# An antibody Fv against a DUF6504 family protein

We start with an antibody Fv that sits across the strands and neighbouring loops of a DUF6504 family protein from Nonomuraea. Every structure and every shift in binding here is computed, and none is measured.

Our target: MKVVNQLVAVETEADDDAPYPLGRPTTFTWERPGGKRVYRVREILGSWATSRLWWTDNLPHDAPLDIWHYRLEAQSPQGSGVLVLTLDVARQEWRLTGFED

Our starting design: VH: EVQLQESGPSLVKPSQTLSLTCSVTGDPNRNSIWSWIRKFPGNKLEYMGYIDYTGYADYHPSLKSRISITRDTSKNQHYLQLSSVTTEDTATYYCANHQLSYWGEGTLVTVSA VL: DIVLTQSPATLSVTPGDSVSLSCRASQSVDDELHWYQQKSHESPRLLIKYASTRASGIPSRFSGSGSGTDFTLSINSVETEDFGMYFCQQQYSDPYTFGGGTKLEIK

The two are predicted to dock like this:
């Protein structure tokens, strides 16, 4: 797995049957040198949460500490693969954090 | 439920700058990308360009010399400016998300002397 | 630019008829072809994404097929609320482009 840390734009849909905190990711856009890549999420292969330390990020004590990880099978016109997105729930911020060879 | 609303003048004189605002509510994601589209008389649709979450914008090649898309994240607004307009810029203008799955109501802008 | 050619330009039908609308691309767009409905005085509404996937909330009477250059939107048993304009749109290559539309009208 290659590790990256890139802000991405993510579009989501509501999913009442799944515990996704800001909805199910359906597409994401990675702005790259040489142009944007738009990925279609084909399948969520797995999801998990980790916690960050609230005192290191200067967040209120009741702020959500979850960082959600999504291992996704996704497709773009330039290719397809398995990628990892993260959601910082407190900041409502998505990042591309990995992709698998 | 993302909602978008265009606002701005409905009449612009030739050679002036067309300026529109898109106001966004209900977006759960801070780093979204927003698009502008227009529909000419005769039902021709044209994708004009987008602005990303860093403030970077990219435009349709035919418009690059006279278009500007900007944003104010604190207001949940983004803006279209089209300079040196002619009557050929008369159209209904829409804002939308990047994947064009949510659209504003649209605003008709007429360019007339 | 990828040109999308829609046919027919106008399609007159009676409610209950089943219809097919065509979109042809000037070069392959793989499955990056999307369909929109626009009724009078309304904004475009996404119907079908990626050639064949219905958008959320879209009735099952709408379906899409095709890949590459030839695409079809089908409406099984047209209802009175379905009359209006239908556009195809490609997101395979910049600039994104739309077809010229098909008007679905009551016979």
């Amino acid at each position: 797995m290659k590790v990256v840390n890139q802000l991405v734009a993510v579009e989501t849909e509501a999913d009442d049957d799944a515990p996704y905190p800001l909805g199910r990711p359906t597409t994401f856009t990675w702005e790259r040198p040489g142009g944007k890549r738009v990925y279609r999420v084909r399948e969520i292969l797995g999801s998990w949460a980790t916690s960050r330390l609230w005192w290191t990020d200067n967040l209120p004590h009741d702020a959500p500490l979850d960082i959600w990880h999504y291992r996704l099978e996704a497709q773009s016109p330039q290719g397809s693969g398995v990628l990892v997105l993260t959601l910082d729930v407190a900041r409502q911020e998505w990042r591309l954090t990995g992709f698998e060879d | 439920e993302v909602q978008l609303q265009e606002s701005g003048p409905s009449l612009v004189k030739p050679s002036q700058t067309l300026s529109l605002t898109c106001s966004v509510t209900g977006d759960p994601n801070r780093n979204s990308i927003w698009s502008w589209i227009r529909k000419f008389p005769g039902n021709k649709l044209e994708y004009m360009g987008y602005i990303d979450y860093t403030g970077y914008a990219d435009y349709h090649p035919s418009l690059k010399s006279r278009i500007s898309i900007t944003r104010d994240t604190s207001k949940n607004q983004h803006y279209l400016q089209l300079s040196s307009v002619t009557t050929e810029d008369t159209a209904t203008y829409y804002c939308a998300n990047h994947q064009l799955s949510y659209w504003g109501e649209g605003t008709l802008v007429t360019v007339s002397a | 630019d990828i040109v999308l050619t829609q046919s027919p330009a106008t399609l007159s039908v009676t409610p209950g008829d089943s219809v097919s609308l065509s979109c042809r691309a000037s070069q392959s767009v793989d499955d990056e072809l999307h369909w929109y409905q626009q009724k009078s005085h309304e904004s475009p509404r996404l119907l079908i994404k990626y050639a064949s996937t219905r958008a959320s909330g879209i009735p099952s009477r709408f379906s899409g097929s095709g890949s590459g250059t030839d695409f079809t939107l089908s409406i099984n048993s047209v209802e009175t609320e379905d009359f209006g304009m239908y556009f195809c749109q490609q997101q395979y290559s910049d600039p994104y482009t739309f077809g010229g539309g098909t008007k679905l009208e009551i016979k």

Binder residues carry HC for heavy chain or LC for light chain, and unprefixed residues are the target's. Numbering runs sequentially along each chain.

The first heavy-chain loop hydrogen-bonds to Val8, Val10, Gln92 and Trp94. The second covers Leu7 to Ala9, Glu31 and Lys36, and the third reaches Glu11, Thr27 and Thr29. The light chain rests against Pro77 and forms salt bridges with Glu13, Lys36 and Arg40. Each variant is built on the best design so far, the reference, and compared with it.

## 1. HC Asn29Asp

Honestly, HC Asn29Asp looks like a large step backward in predicted binding. The asparagine hydrogen-bonds to Trp94 and the Val10 backbone, while the variant cannot be placed reliably. Aspartate has a similar shape but lacks the amide's hydrogen-bond donor and adds a charge, and either may matter.

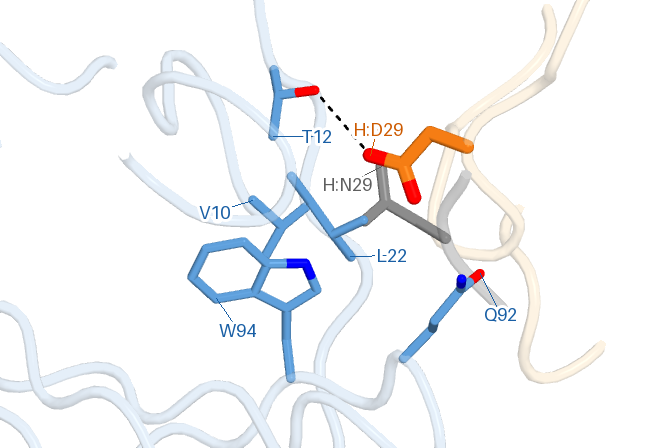
HC Asn29Asp near Val10, Gln92 and Trp94, with the old side chain gray, the new one orange and target residues blue. The close-ups each come from a single predicted structure, whose polar contacts are dashed; some don't hold up in repeat predictions, and the text doesn't count them.

## 2. HC Ser32Asp

After HC Ser32Asp, predicted affinity is much lower. The serine only grazes Ala9, and with aspartate no trustworthy arrangement emerges. Perhaps a larger, charged group fits poorly beside that nonpolar residue.

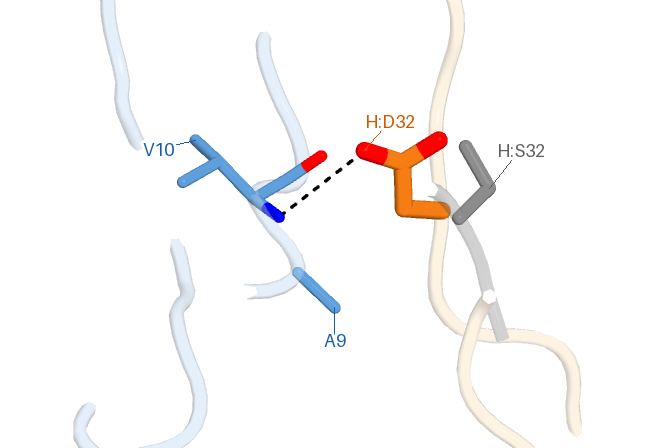
HC Ser32Asp beside Ala9 and Val10.

## 3. HC Ser101Asp

Next comes HC Ser101Asp: a large predicted regression from the reference. The serine lies at the edge of Glu11, so repulsion between acids is plausible, though the variant's placement is too uncertain to tell. The starting design remains our reference.

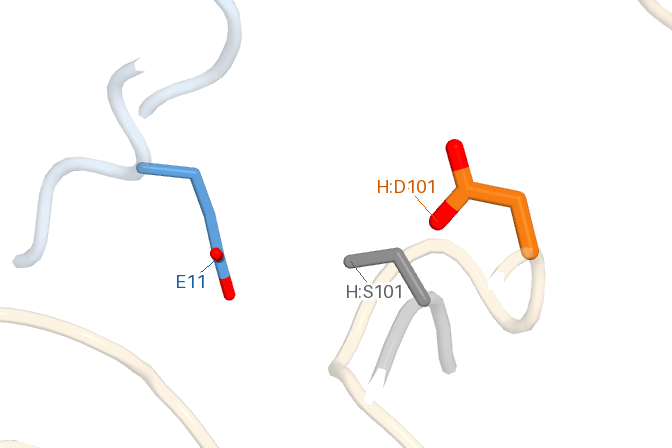
HC Ser101Asp beside Glu11.

## 4. LC Glu32Trp

With LC Glu32Trp introduced, predicted affinity rises sharply. Glutamate hardly reaches Pro77, whereas tryptophan lies against Val38, Arg40, Ser76 and Pro77. Its broad ring probably covers surface that the acid leaves unused. We carry this change forward.

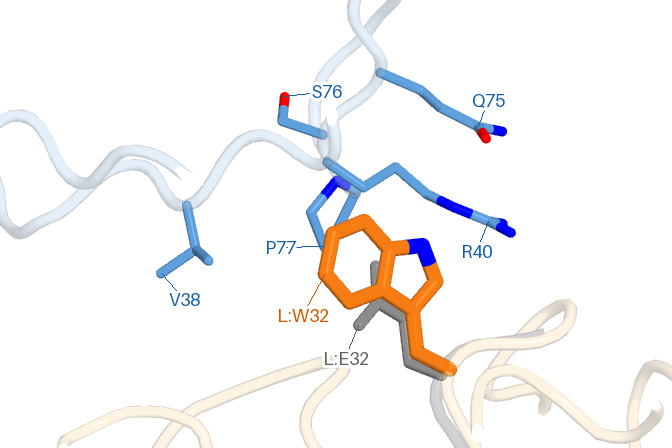
LC Glu32Trp among Val38, Arg40, Gln75, Ser76 and Pro77.

## 5. HC Tyr53Phe + LC Asp94Val

The HC Tyr53Phe + LC Asp94Val variant is predicted to bind about as well as the reference. Phenylalanine keeps the packing along Leu7 to Ala9 but loses the hydrogen bond to the Leu7 backbone. Valine gives up the salt bridge to Lys36, which pairs with HC Asp52 instead, perhaps compensating. We keep neither change.

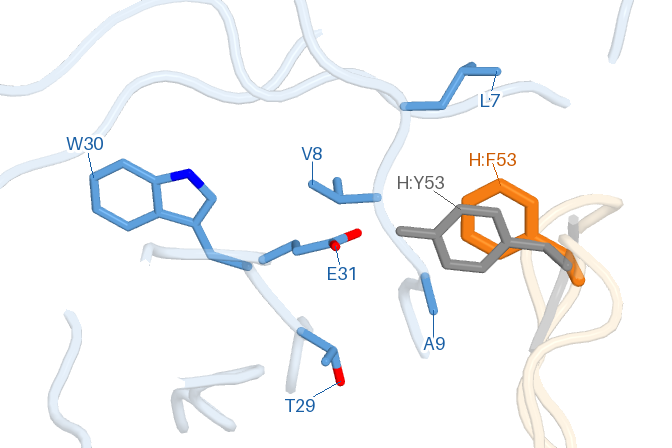
HC Tyr53Phe alongside Leu7, Val8 and Ala9.

## 6. HC Tyr50Pro

Honestly, HC Tyr50Pro looks like a wash in predicted binding. Tyrosine hydrogen-bonds to Glu31 and leans on Lys36, while proline makes no lasting contact. Lys36 again switches from LC Asp94 to HC Asp52. The tyrosine's contacts seem dispensable, and the reference stands.

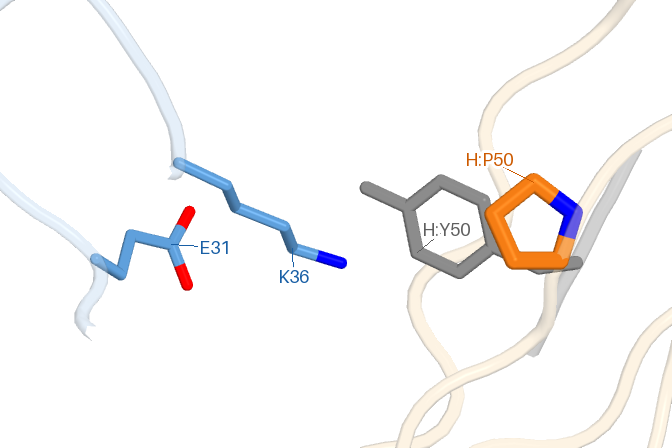
HC Tyr50Pro near Glu31 and Lys36.

## 7. HC Pro28Ala

After HC Pro28Ala, predicted affinity is about the same. In the reference, proline rests on Leu22 and its backbone hydrogen-bonds to Gln92. Alanine holds neither contact, which suggests that they contribute little. We leave the change behind.

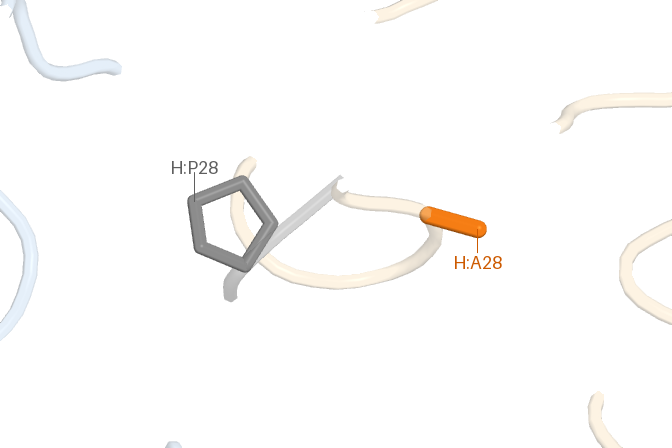
HC Pro28Ala, with the old binder laid onto the new pose and no target residue close enough to draw.

## 8. HC Asp52Tyr

Now HC Asp52Tyr: essentially no predicted difference from the reference. The aspartate sits close to Glu31, acid against acid, and tyrosine contacts Thr29 instead. Any relief may be offset elsewhere, since HC Asn29 loses its bond to Val10 and HC His98 its packing against Thr29. The aspartate stays.

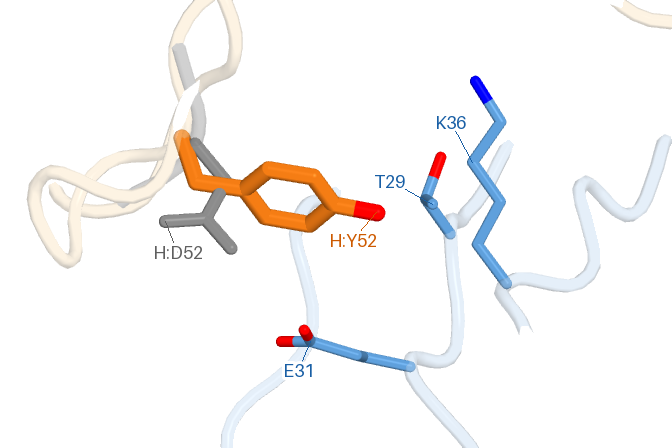
HC Asp52Tyr near Thr29, Glu31 and Lys36.

## 9. HC Pro28Arg + HC Tyr50Phe

With HC Pro28Arg + HC Tyr50Phe introduced, predicted affinity rises. Arginine gives up proline's hold on Leu22 and Gln92, and only skims Gln92 and the loop from Tyr20 to Gly23. Phenylalanine, lacking the hydroxyl, leaves Glu31 and Lys36 for nonpolar Val38.

The binder also shifts, bringing HC Asn29 against Thr12 and Leu22. The gain may come from this new seating, and we cannot credit either change alone. Both enter the reference.

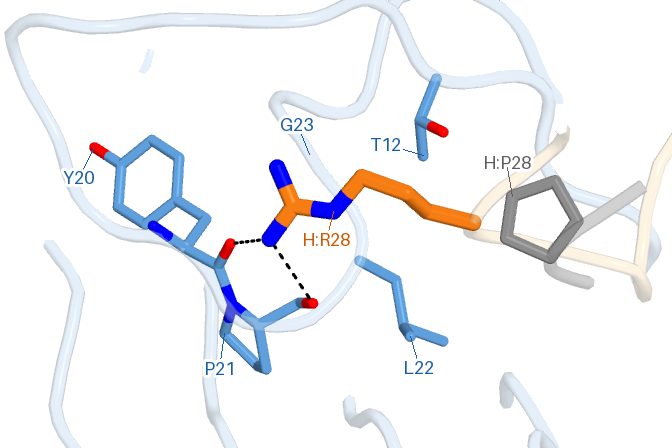
HC Pro28Arg near Thr12, Tyr20, Pro21, Leu22 and Gly23.

## 10. LC Trp32Glu

The LC Trp32Glu variant is predicted to bind far more weakly than the reference. Tryptophan spans Arg40, Gln75, Ser76 and Pro77, and the restored glutamate offers only a salt bridge to Arg40. Broad packing appears to be worth more at this position than a matched charge, so tryptophan stays.

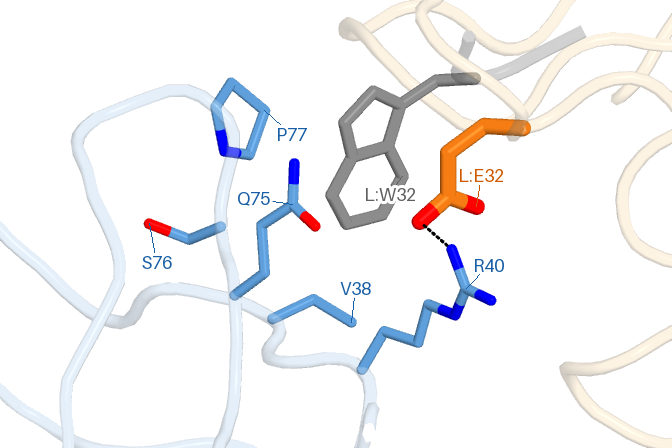
LC Trp32Glu among Val38, Arg40, Gln75, Ser76 and Pro77.

## 11. HC Tyr56Val

Honestly, HC Tyr56Val looks like a step backward in predicted binding. Tyrosine lies against Lys36, which valine scarcely reaches. Valine is hydrophobic but probably too short for the job. HC Arg30 and HC Asn31 also lose hydrogen bonds to Gln92. We keep the tyrosine.

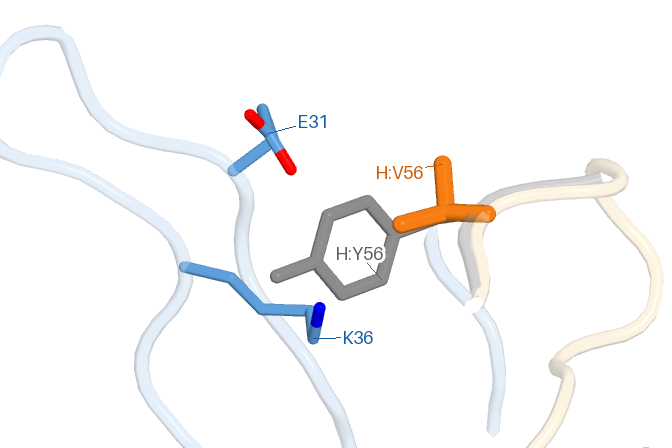
HC Tyr56Val near Glu31 and Lys36.

## 12. LC Tyr50Gln

After LC Tyr50Gln, predicted affinity is much lower. Both side chains contact Arg40, so that contact alone does not explain the drop. The binder shifts, however, and HC Asn29 leaves Thr12 and Leu22. A rigid ring may support the seating better than a flexible amide does. The reference stands.

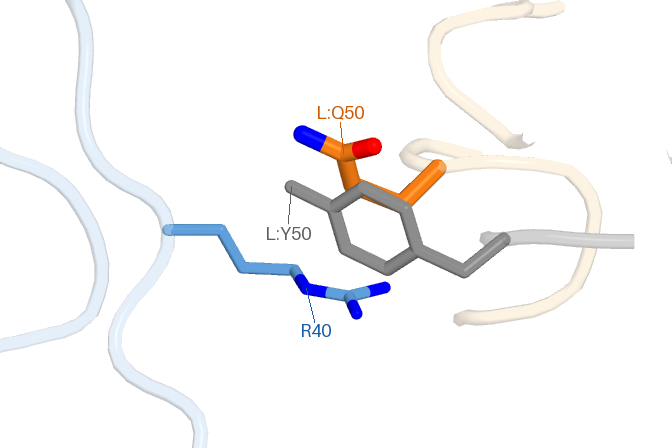
LC Tyr50Gln beside Arg40.

## 13. HC Arg30His + LC Trp32Ile

Here is HC Arg30His + LC Trp32Ile: a large predicted regression. Histidine, like the arginine, touches and hydrogen-bonds to Gln92. Isoleucine retains Arg40 but loses Gln75 through Pro77, and the salt bridge from LC Asp31 to Arg40 disappears. Earlier variants make the missing tryptophan the likelier cause, though this pair cannot separate the two. We keep neither.

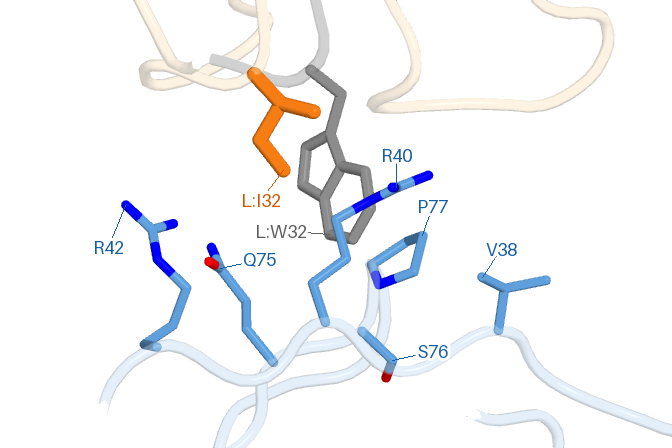
LC Trp32Ile near Arg40, Gln75, Ser76 and Pro77.

## 14. HC Asn31His

With HC Asn31His introduced, predicted affinity falls. Asparagine bonds to the backbones of Val8 and Gln92 and rests on Trp94. Histidine keeps all that and also reaches Leu7, Ala9, Val10 and Glu93. Meanwhile, HC Asn29 loses Thr12 and Leu22, and HC Arg30 its backbone bond to Gln92. The larger ring may gain contacts at its neighbours' expense. Asparagine stays.

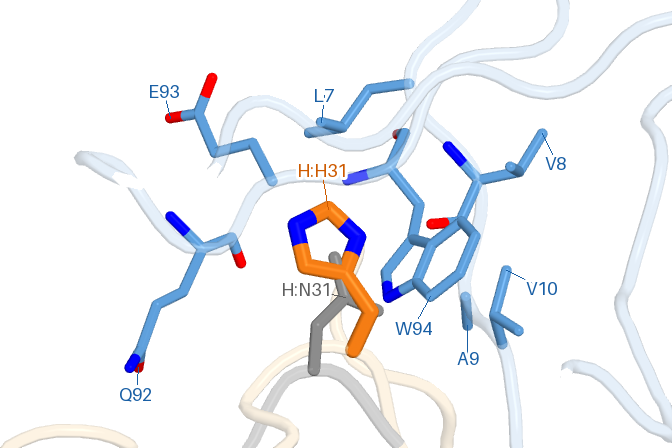
HC Asn31His with Leu7 to Val10 and Gln92 to Trp94.

## 15. HC Arg28Lys

The HC Arg28Lys variant is about level with the reference in predicted binding. Lysine settles against Leu22, where arginine only brushes the loop. Either long, positive side chain seems acceptable, though that does not show the charge is needed. We retain arginine.

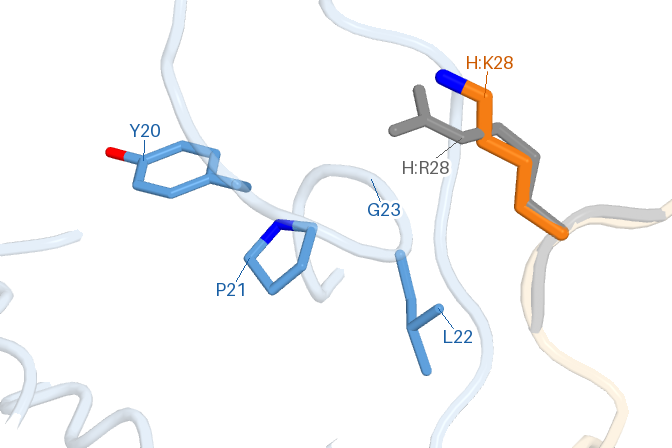
HC Arg28Lys beside Tyr20, Pro21, Leu22 and Gly23.

## 16. LC Asp31Ser

Honestly, LC Asp31Ser looks like a large step backward in predicted binding. Aspartate forms a salt bridge with Arg40, while neutral serine makes only glancing contact. With no other contact seen to change, the lost charge pair is the likely reason. We keep the aspartate.

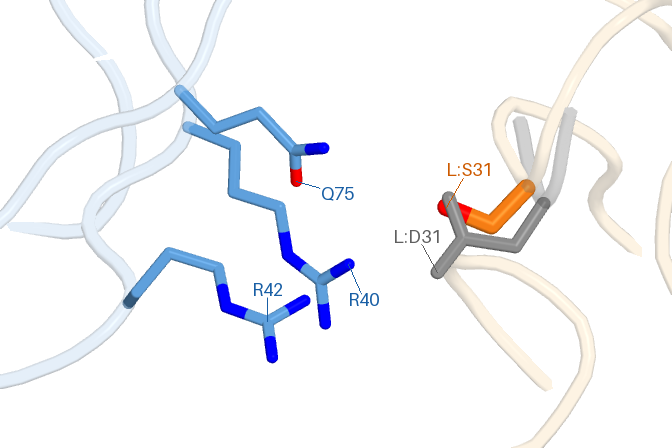
LC Asp31Ser near Arg40, Arg42 and Gln75.

## 17. HC Tyr56Asp + LC Tyr50Trp

After HC Tyr56Asp + LC Tyr50Trp, predicted affinity is lower. Aspartate trades packing against Lys36 for a place near the like-charged Glu31. Tryptophan keeps Arg40 and adds Thr27. The binder shifts, and HC Arg30 gains a salt bridge to Glu93, but HC Asn29 loses Thr12, Leu22 and its bond to Trp94. We cannot assign the loss to either change, and neither goes forward.

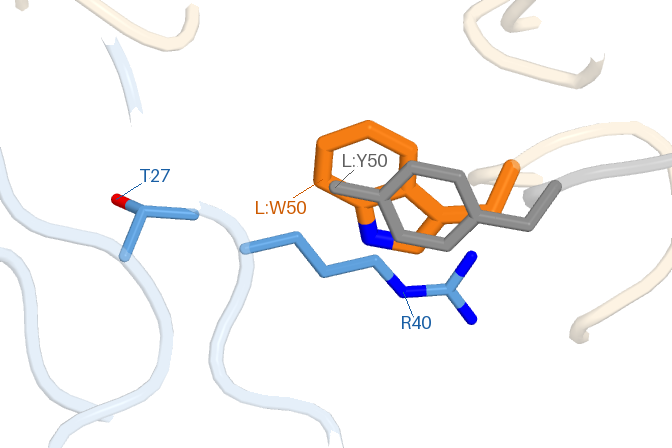
LC Tyr50Trp beside Thr27 and Arg40.

## The resulting design and what the target wants

The best design overall carries LC Glu32Trp + HC Pro28Arg + HC Tyr50Phe. It is predicted to bind far better than the start, and its interface is modelled with confidence.

Its sequence: VH: EVQLQESGPSLVKPSQTLSLTCSVTGDRNRNSIWSWIRKFPGNKLEYMGFIDYTGYADYHPSLKSRISITRDTSKNQHYLQLSSVTTEDTATYYCANHQLSYWGEGTLVTVSA VL: DIVLTQSPATLSVTPGDSVSLSCRASQSVDDWLHWYQQKSHESPRLLIKYASTRASGIPSRFSGSGSGTDFTLSINSVETEDFGMYFCQQQYSDPYTFGGGTKLEIK

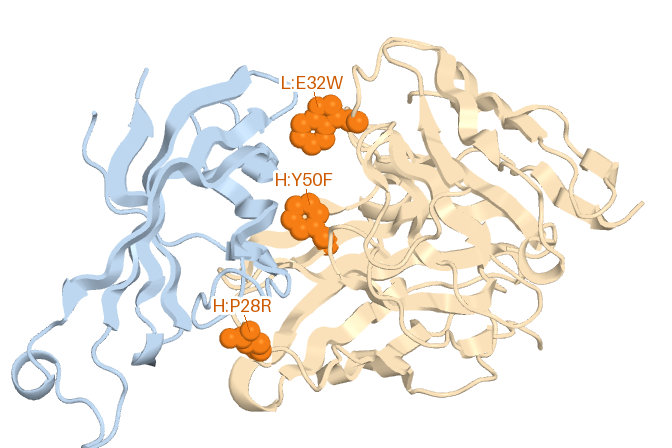
The whole final complex, with the target pale blue, the binder pale orange and side chains that differ from the start as orange spheres.

So what do the predictions favor? The clearest preferences surround Arg40: an acid at LC 31 to pair with it, tyrosine at LC 50 to lie against it, and tryptophan at LC 32 to cover it along with Gln75 through Pro77.

On the heavy chain, they favor compact, neutral asparagines at HC 29 and HC 31, bonding to the target's backbone beside Trp94, and tyrosine at HC 56 against Lys36. Phenylalanine at HC 50 is favored in combination with arginine or lysine at HC 28. There appears to be more freedom at HC 52, HC 53 and LC 94. The third heavy-chain loop hydrogen-bonds to Glu11 and LC Lys49 pairs with Glu13, though no variant replaces the residues making those bonds.

The predictions argue against aspartate at HC 29, HC 32 or HC 101, and against giving up the rings at LC 32, LC 50 or HC 56. They also discourage judging a side chain by its own contacts alone, because a local gain can come with losses across the rest of the interface.